# Reshaping a three-helix minibinder against a DinB family protein

The target is a DinB family protein from Hymenobacter; the sequence shown may be one domain of it.

Target sequence: MNHRLHLKFEQLERATERLLASAEALGADKTKAPAAGQWSAVQVVHHLLFIEGNIVQYVQKKMQSEELLPKISLFTRLRVQFVRLLLRLPGLKFKAPRGVATLTDTGEVPTLPEMRKTWEASRRQLERLLNEFPSRQLNRAVFPHPRSGRITIYQVMEHLVDHLLHHQQQMSRITKALRPAGAVRTADAQA

The starting binder is a 64-residue minibinder with three helices joined by loops.

Starting design: SLALFYRAVRERPALRAFVEHVLSRPEFGDGDGDFSEDAYDFDEYDEMFRAAMRELIEYVRENA

Here is the predicted structure of the unmutated complex.
């Protein structure tokens, strides 16, 4: 595996375990939405698993062709970093996209043990994809990101990590919102 | 400099339009998970970004 991809893959694995552990620590509360129109912990986990799985599937299908993919420009690299910055800024107010709400409003998500098992299998598929990724394609446009545009496998990995870290903050807010005032929690699960 | 950036977004129409366009898009598609190069006009997106960067550079030069 390319060294830069390996580092991002390891970071992704650590972020995933932290997210899953946070959801599991909620016990019975993992299925509770903290307020109307907000996601429960299991809905957050399902969203991340679903999106990553579809990205991996897209890239796998794209790599079945031996055709050399288009280069990306330095201008595109600048745009990708600018967009990543925008997505991290707290002061930019915007309404949630309607499509995201549709994905998580069904209330019928797999159990956390089922999702953990599915994610472990998906991660072995991703690991294989990265191990077998052709060196000549590393800096080529492999994925059409809705917010960043046409991006490389490196930038796909960066976005997967960013997506996990973004929703880890959401998971922390869910945990805080569901704590009763004055209740004692096991600090080891949250520390 | 973050304060300068937020002010630029409020005051410059092409920069604001690009920021709003990015933030209005779903994170990874419309929830069906079927990614397509044709789902978005990436050429228009590139043009919006060029206009936004021009305004940002001008704003920084005027207010630095």
């Amino acid at each position: 595996m390319n060294h830069r991809l390996h580092l991002k893959f390891e970071q992704l694995e650590r972020a995933t375990e932290r997210l899953l552990a946070s959801a599991e620590a909620l016990g019975a509360d993992k299925t509770k939405a903290p307020a109307a129109g907000q996601w429960s912990a299991v809905q957050v986990v399902h969203h991340l698993l679903f999106i990553e799985g579809n990205i991996v599937q897209y890239v796998q299908k794209k790599m079945q062709s031996e055709e050399l993919l288009p280069k990306i420009s330095l201008f595109t690299r600048l745009r990708v970093q600018f967009v990543r910055l925008l997505l991290r800024l707290p002061g930019l107010k915007f309404k949630a996209p309607r499509g995201v709400a549709t994905l998580t409003d069904t209330g019928e998500v797999p159990t956390l043990p089922e999702m953990r098992k599915t994610w472990e299998a998906s991660r072995r598929q991703l690991e294989r994809l990265l191990n077998e990724f052709p060196s000549r394609q590393l800096n080529r446009a492999v994925f059409p990101h809705p917010r960043s545009g046409r991006i490389t496998i490196y930038q796909v990995m960066e976005h997967l990590v960013d997506h996990l870290l973004h929703h880890q903050q959401q998971m922390s807010r869910i945990t805080k919102a569901l704590r009763p005032a004055g209740a004692v929690r096991t600090a080891d699960a949250q520390a | 400099s973050l304060a300068l950036f937020y002010r630029a977004v409020r005051e410059r129409p092409a920069l604001r339009a690009f920021v709003e366009h990015v933030l209005s898009r779903p994170e990874f598609g419309d929830g069906d998970g079927d990614f397509s190069e044709d789902a978005y006009d990436f050429d228009e997106y590139d043009e919006m970004f060029r206009a936004a960067m021009r305004e940002l550079i001008e704003y920084v030069r005027e207010n630095a």

Structures and outcomes alike are computed, not measured: every statement about binding is a prediction drawn from a modelled interface, and whether any of these designs really binds is unknown.

In the starting model, helices 1 and 2 of the binder lay against a greasy target surface formed by Phe82, Val83, Leu86, Leu89, Leu92 and Phe94. Helix 3 placed Phe49 among the target's Phe75, Leu78, Arg79 and Phe82, while its Asp46 formed a salt bridge with Arg79. The loop between helices 2 and 3 reached a more polar region, where binder Glu27 hydrogen-bonded to target His47 and His163, Phe28 sat among Ile51, Ile55, His145 and His163, and Glu37 paired with Arg150. Below, each variant is compared with the template, the best design so far.

## L15Y/R25Q

Applied to this binder, L15Y/R25Q was predicted to be severely detrimental to binding the target. Leu15, on helix 2, had only grazed target Phe82. Tyr15 contacted Phe82 and Phe94, and its side chain hydrogen-bonded to the backbone of Leu92. In the following loop, Gln25 kept Arg25's contact with Pro146 and the backbone hydrogen bond to Arg147, but lost the side-chain hydrogen bond to the backbone of Pro146. Meanwhile binder Phe5 lost Phe82, Leu86 and Leu89, perhaps because the bulkier tyrosine crowded it. The template was retained.

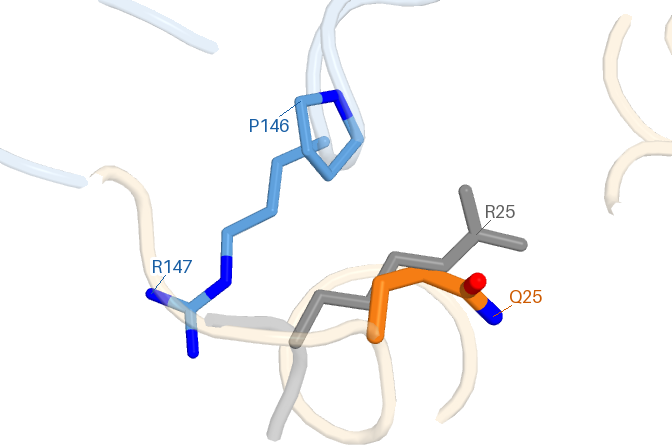
R25Q beside target residues Pro146 and Arg147, with the old side chain in gray, the new one in orange and the target's residues in blue. Dashes in these pictures mark polar contacts in a single prediction; the discussion ignores those that don't recur across predictions.

## L2Y/D46P

The takeaway for L2Y/D46P was a prediction that binding deteriorates sharply. In the template, Leu2 on helix 1 touched target Leu89, and Asp46 on helix 3 held its salt bridge with Arg79. The variant gave no trustworthy bound model, so its new contacts cannot be described. Proline fits poorly inside a helix and cannot replace aspartate's charge, a likely problem at position 46, though the share due to Tyr2 is unknown. The template stayed.

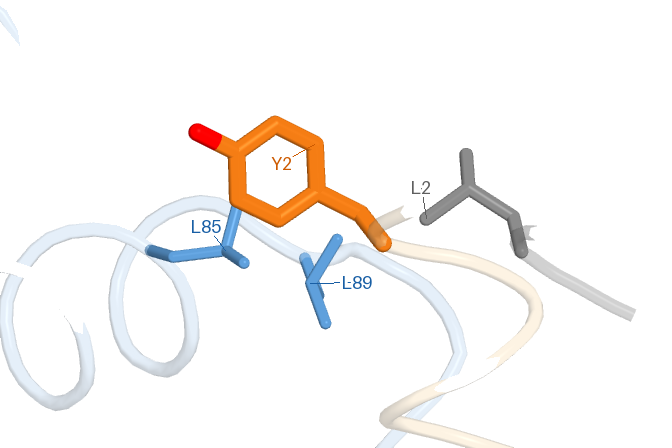
L2Y, laid onto the earlier design's pose, near target residues Leu85 and Leu89.

## F28W/M53F

The F28W/M53F variant was predicted to be about equal to the template in binding. In the loop, Trp28 kept His145 and His163 and added His159, but gave up Ile51 and Ile55. On helix 3, Phe53 exchanged Met53's contact with Phe82 for Phe75 and Leu78. Glu27 lost its hydrogen bond to His163. These gains and losses may have offset one another. The template was not replaced.

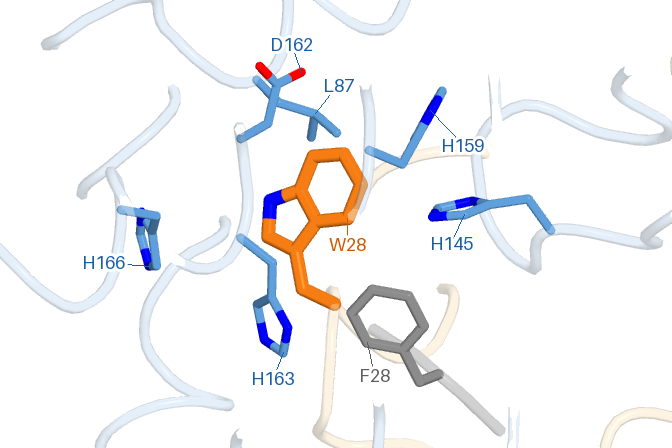
F28W, with the old binder laid onto the new pose, near target residues His145, His159 and His163.

## L23A/Y40V/D46P

Applied to this binder, L23A/Y40V/D46P was predicted to be strongly detrimental to binding the target. Leu23, near the end of helix 2, had covered target Leu92 and Phe94; Tyr40, in the loop before helix 3, had touched Pro146; Asp46 had paired with Arg79. Again no dependable bound model emerged. Both Ala23 and Val40 are smaller than the residues they replaced, while Pro46 probably disturbs its helix; the three effects cannot be separated. The template remained in place.

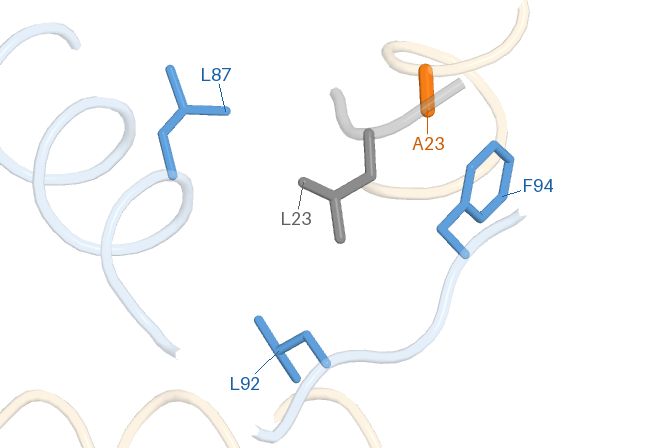
L23A, laid onto the earlier design's pose, near target residues Leu92 and Phe94.

## V22L/D32S/E37L

The takeaway for V22L/D32S/E37L was that binding was expected to deteriorate. On helix 2, Leu22 kept Val22's contacts with Val83, Leu86 and Arg147 but lost the backbone hydrogen bond to Arg147. Ser32, in the loop, lost a faint touch on Phe50. Leu37 gained Phe143 and Pro146 beside Pro144, yet could not maintain Glu37's salt bridge with Arg150. Losing that charge pairing is a plausible cost. The template was kept.

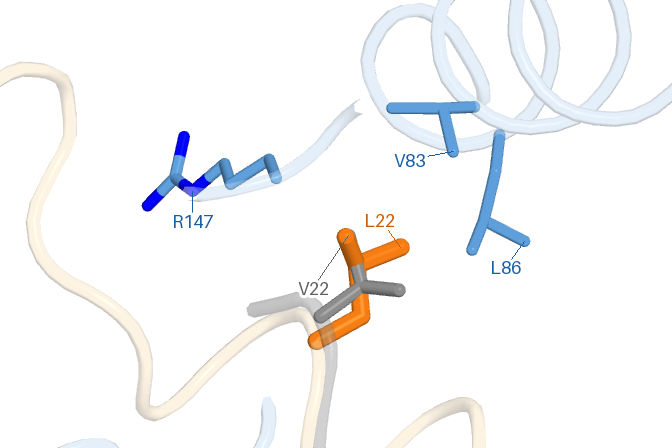
V22L near target residues Val83, Leu86 and Arg147.

## Y6W/E27L

The Y6W/E27L variant was predicted to be a weaker binder than the template. On helix 1, Trp6 retained Leu92 and added Leu89. In the loop, Leu27 lost both hydrogen bonds to the target's His47 and His163, touching Arg147 instead, and neighboring Phe28 lost His145. A nonpolar leucine cannot replace glutamate's hydrogen bonding, which may explain the decline, although Trp6 was not tested alone. The template carried on.

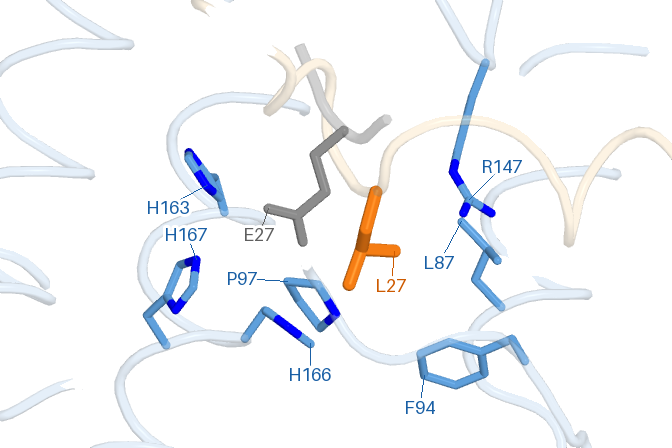
E27L near target residues Arg147 and His163.

## L15I/F49L

Applied to this binder, L15I/F49L was predicted to be highly detrimental to binding the target. Ile15 lost Leu15's slight touch on Phe82. On helix 3, Leu49 kept Phe75, Arg79 and Phe82 but lost Leu78. Nearby, Val22 lost Leu86 and Met53 lost Phe82. Leucine has no aromatic ring and fills less space than phenylalanine, so a looser fit is a reasonable inference. The template was unchanged.

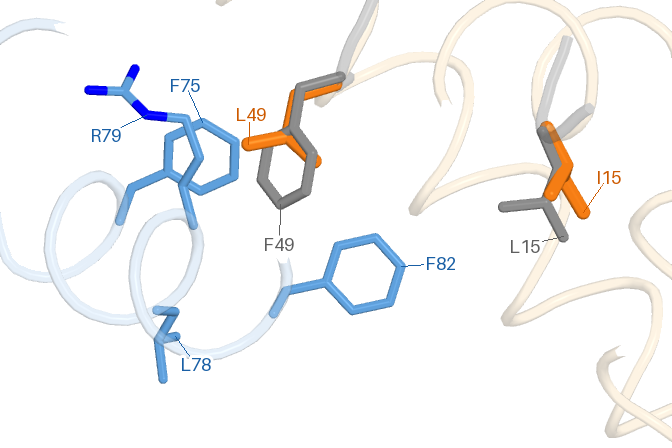
F49L and L15I near target residues Phe75, Leu78, Arg79 and Phe82.

## L2W/E44Y

The takeaway for L2W/E44Y was a prediction that binding improves. Trp2, on helix 1, kept Leu2's contact with target Leu89 and added Leu85. Position 44, on helix 3, had no steady target contact either before or after the change. The broader tryptophan may cover more of this leucine surface, but no variant isolated it from Tyr44. This pair became the new template.

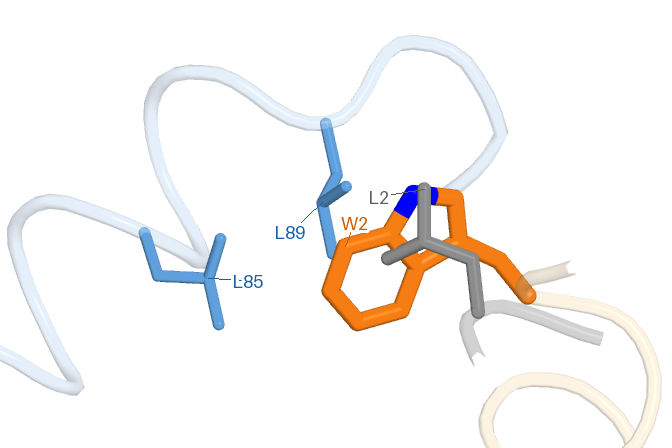
L2W near target residues Leu85 and Leu89.

## Y6R/P26A/F28D

The Y6R/P26A/F28D variant was predicted to be a weaker binder than the template. Arg6 lost Tyr6's contacts with Gly91 and Leu92. Ala26, in the loop, touched the target as faintly as Pro26 had. Asp28 gave up Ile51, Ile55, Phe143, His145 and His163, barely reaching Gly99. Placing charge at two largely nonpolar contact points probably hurt, though the contacts alone cannot apportion the loss. The L2W/E44Y template stood.

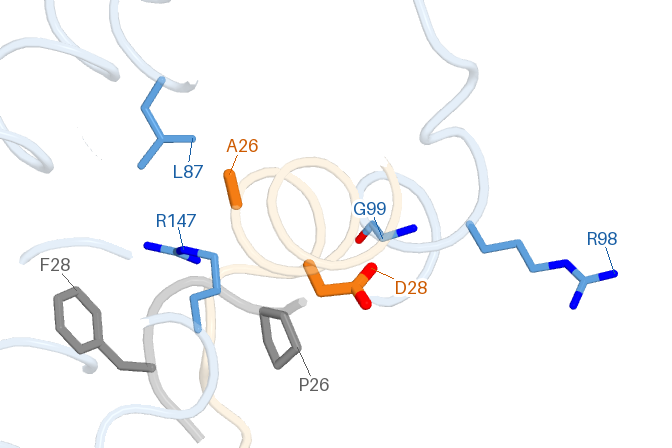
F28D and P26A, with the old binder laid onto the new pose, near target residues Leu87, Arg98, Gly99 and Arg147.

## L23Q/R25Q/F28A

Applied to this binder, L23Q/R25Q/F28A was predicted to be beneficial for binding the target. Gln23 gave up Leu92 but kept Phe94, touched Lys93 and hydrogen-bonded through its side chain to that residue's backbone; its own backbone also bonded with that of Lys95. Gln25 contacted Pro146 and Arg147 while keeping its backbone hydrogen bond to Arg147. Ala28 lost Ile51, Ile55 and His163, but kept Phe143 and His145 and gained Pro146 and His159.

Polar glutamine may suit the exposed backbone at Lys93 better than leucine. The credit remains shared, but R25Q was evidently tolerable in this setting. The variant became the new template.

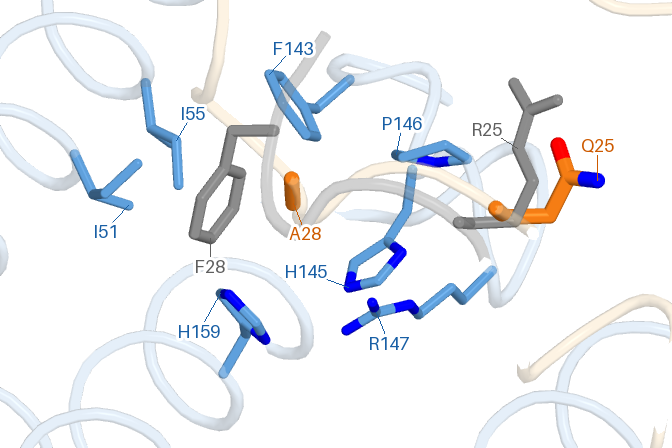
F28A and R25Q near target residues Phe143, His145, Pro146, Arg147 and His159.

## S24E/D30E/F49Y

The takeaway for S24E/D30E/F49Y was that binding was predicted to deteriorate. Glu24, at the end of helix 2, gained contact with Lys95 and a backbone hydrogen bond with Arg98. In the loop, Glu30 kept Ile51 but lost Asp30's contacts with Pro97 and Arg98 and its side-chain hydrogen bonds to the backbones of Arg98 and Gly99. Tyr49 lost Leu78. The longer glutamate may not fit where aspartate did. The template was retained.

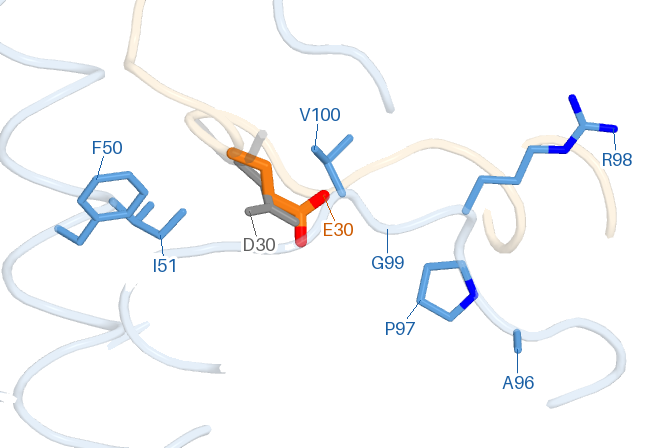
D30E near target residues Ile51, Pro97, Arg98 and Gly99.

## Y6I/V22E/Y45E

The Y6I/V22E/Y45E variant was predicted to be a far weaker binder than the template. Ile6 kept Leu92 but lost Leu89. Glu22 lost Leu86 and Phe94, though it gained a backbone hydrogen bond to Arg147. On helix 3, Glu45 only grazed Arg79, losing Tyr45's contacts with Arg147 and Ser148 and its hydrogen bond to the backbone of Arg147. A charged residue at position 22 is a likely mismatch for its nonpolar neighbors. The template stayed.

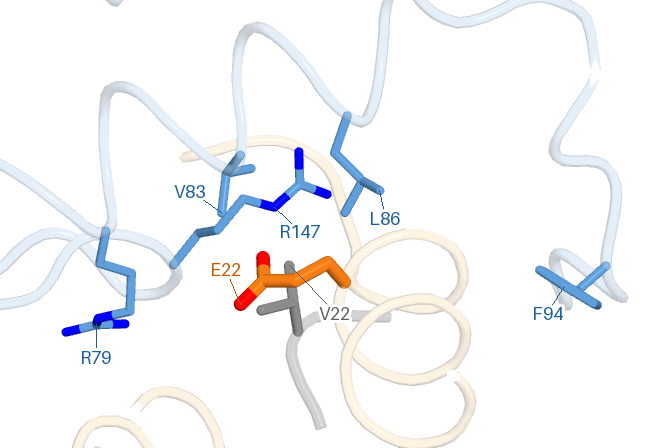
V22E near target residues Val83, Leu86, Phe94 and Arg147.

## F18M/F35H/E37Q

Applied to this binder, F18M/F35H/E37Q was predicted to be markedly detrimental to binding the target. On helix 2, Met18 kept Phe82 but lost Arg79 and Val83. In the loop, His35 lost Asn54, Tyr58 and Phe143 altogether, and Gln37 merely brushed Pro144. Gln23 also lost its hydrogen bond to the backbone of Lys93. Replacing two phenylalanines with less greasy or non-aromatic residues probably weakened the packing. The template was not displaced.

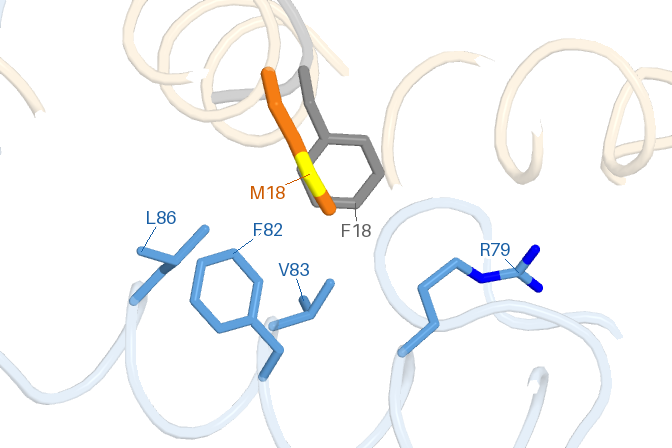
F18M near target residues Arg79, Phe82 and Val83.

## S24F/A28Y/D32E

The takeaway for S24F/A28Y/D32E was a predicted steep decline in binding. Phe24 gained Phe94, Ala96 and Pro97 and made firmer contact with Lys95. Tyr28 exchanged all of Ala28's contacts for Ile51 and Ile55, and Glu32 lost a faint touch on Arg98. Gln23 lost both hydrogen bonds, to Lys93 and Lys95. The added bulk may have shifted this region, so new contacts did not guarantee a gain. The template was kept.

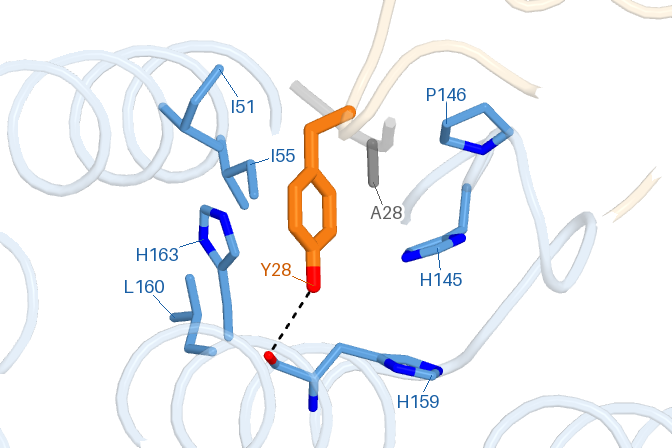
A28Y near target residues Ile51, Ile55, His145, Pro146 and His159.

## F18Y/E27R/A28V

The F18Y/E27R/A28V variant was predicted to be a much weaker binder than the template. Tyr18 kept Phe82 and gained Leu86, but lost Arg79 and Val83. Arg27 lost all steady contact, including Glu27's hydrogen bonds to His47 and His163. Val28 touched only Ile51. Reversing the charge at position 27 plausibly removed a favorable match to the histidines, but the three changes came together. The template held its place.

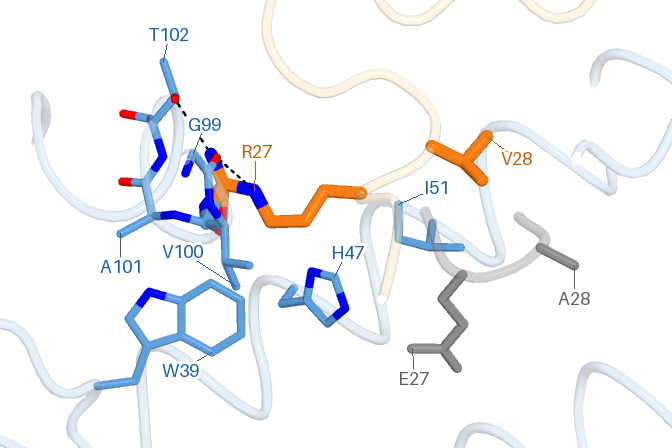
E27R and A28V, with the old binder laid onto the new pose, near target residues His47 and Ile51.

## A28R/E37A/M53Y

Applied to this binder, A28R/E37A/M53Y was predicted to be strongly detrimental to binding the target. Arg28 lost Phe143, His145 and His159, barely touching Ile51 and Pro146. Ala37 kept Pro144. Tyr53 replaced the Phe82 contact with Phe75 and Leu78, just as Phe53 had in the earlier neutral pair. Asp30 also lost Ile51 and its hydrogen bond to the backbone of Arg98. Large, charged Arg28 is a plausible source of disruption, not a proven one. The template remained.

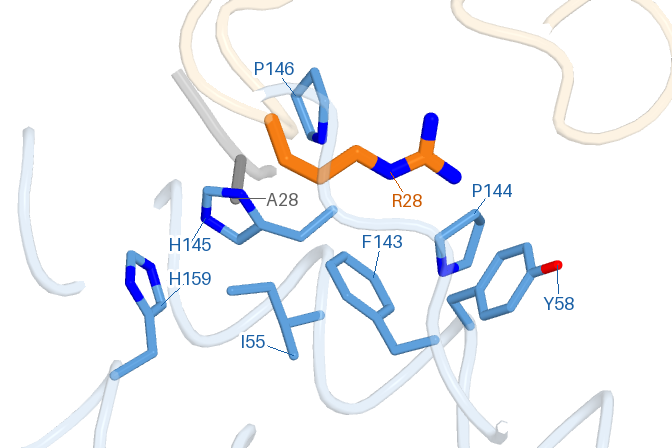
A28R near target residues Phe143, His145, Pro146 and His159.

## F18W/V22I/F42L

The takeaway for F18W/V22I/F42L was that binding was predicted to deteriorate. Trp18 kept Phe82 and Val83 and gained Leu86, but lost Arg79. Ile22 kept only Arg147, adding a backbone hydrogen bond there while losing Val83, Leu86 and Phe94. On helix 3, Leu42 kept Arg150 but lost Pro144 and Gly149. The larger Trp18 may have crowded Val22's old site. The template was unchanged.

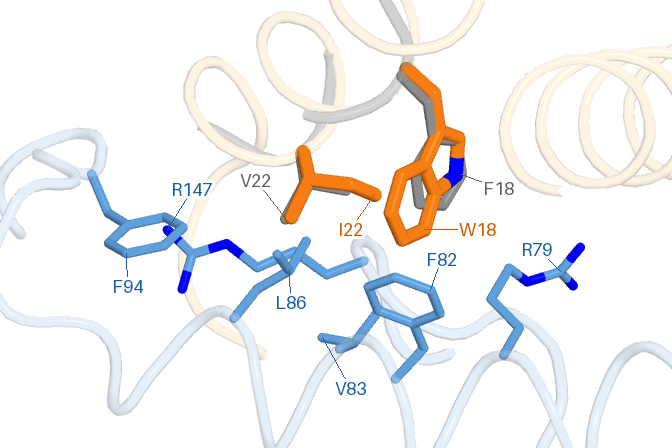
F18W and V22I near target residues Phe82, Val83, Leu86, Phe94 and Arg147.

## W2L/S36D

The W2L/S36D variant was predicted to be about the same as the template in binding. Leu2 kept Leu89 but lost Leu85; position 36, in the loop, had no steady contact before or after. Phe35 gained Pro144 and Pro146 but lost Tyr58, while Glu37 gained a hydrogen bond to Tyr58. The lost Leu85 contact may have been offset elsewhere, leaving Trp2's own value uncertain. The template was not replaced.

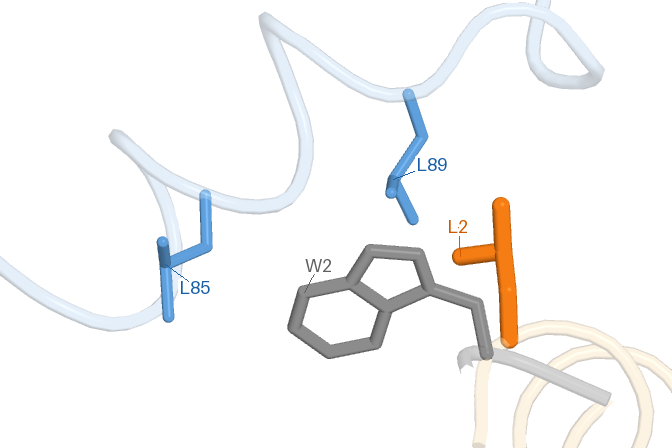
W2L near target residues Leu85 and Leu89.

## The final design

The overall best was the template from L23Q/R25Q/F28A, which also carried L2W/E44Y. It was predicted to bind far better than the starting design, with a confidently modelled interface.

Final design: SWALFYRAVRERPALRAFVEHVQSQPEAGDGDGDFSEDAYDFDYYDEMFRAAMRELIEYVRENA

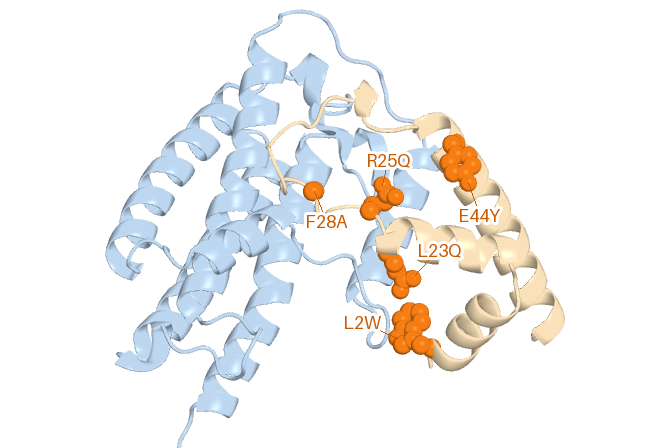
The whole final complex, with the target in pale blue, the binder in pale orange and side chains that differ from the start shown as orange spheres.

## What this target wants from a binder

The predictions favor a greasy, well-fitted core. Phe18, Val22 and Phe49 meet the target's Phe75 to Leu86 stretch, and every variant altering any of them was predicted to be worse, even when the replacement was also nonpolar. Those changes always had companions, so the evidence is consistent rather than conclusive. On helix 1, Tyr6 is best left in place, while position 2 accepts a large nonpolar residue: tryptophan arrived with a gain, but leucine later did about as well alongside S36D.

Around the loops, the predictions favor polar groups where the target offers partners. Glu27 suits His47 and His163, Asp30 suits the backbones of Arg98 and Gly99, and Gln23 suits the backbone of Lys93. Position 28 looks best small and uncharged in the final setting: alanine came with a gain, whereas valine, tyrosine and arginine each came with large predicted losses. Phe35, Phe42 and Tyr45 also merit keeping, though each was tested only in company.

What to avoid, on this evidence, is charge against the greasy surface, proline at position 46 within helix 3, and bulk added merely to gain contacts. Several variants touched more of the target in one place and were still predicted to bind less well.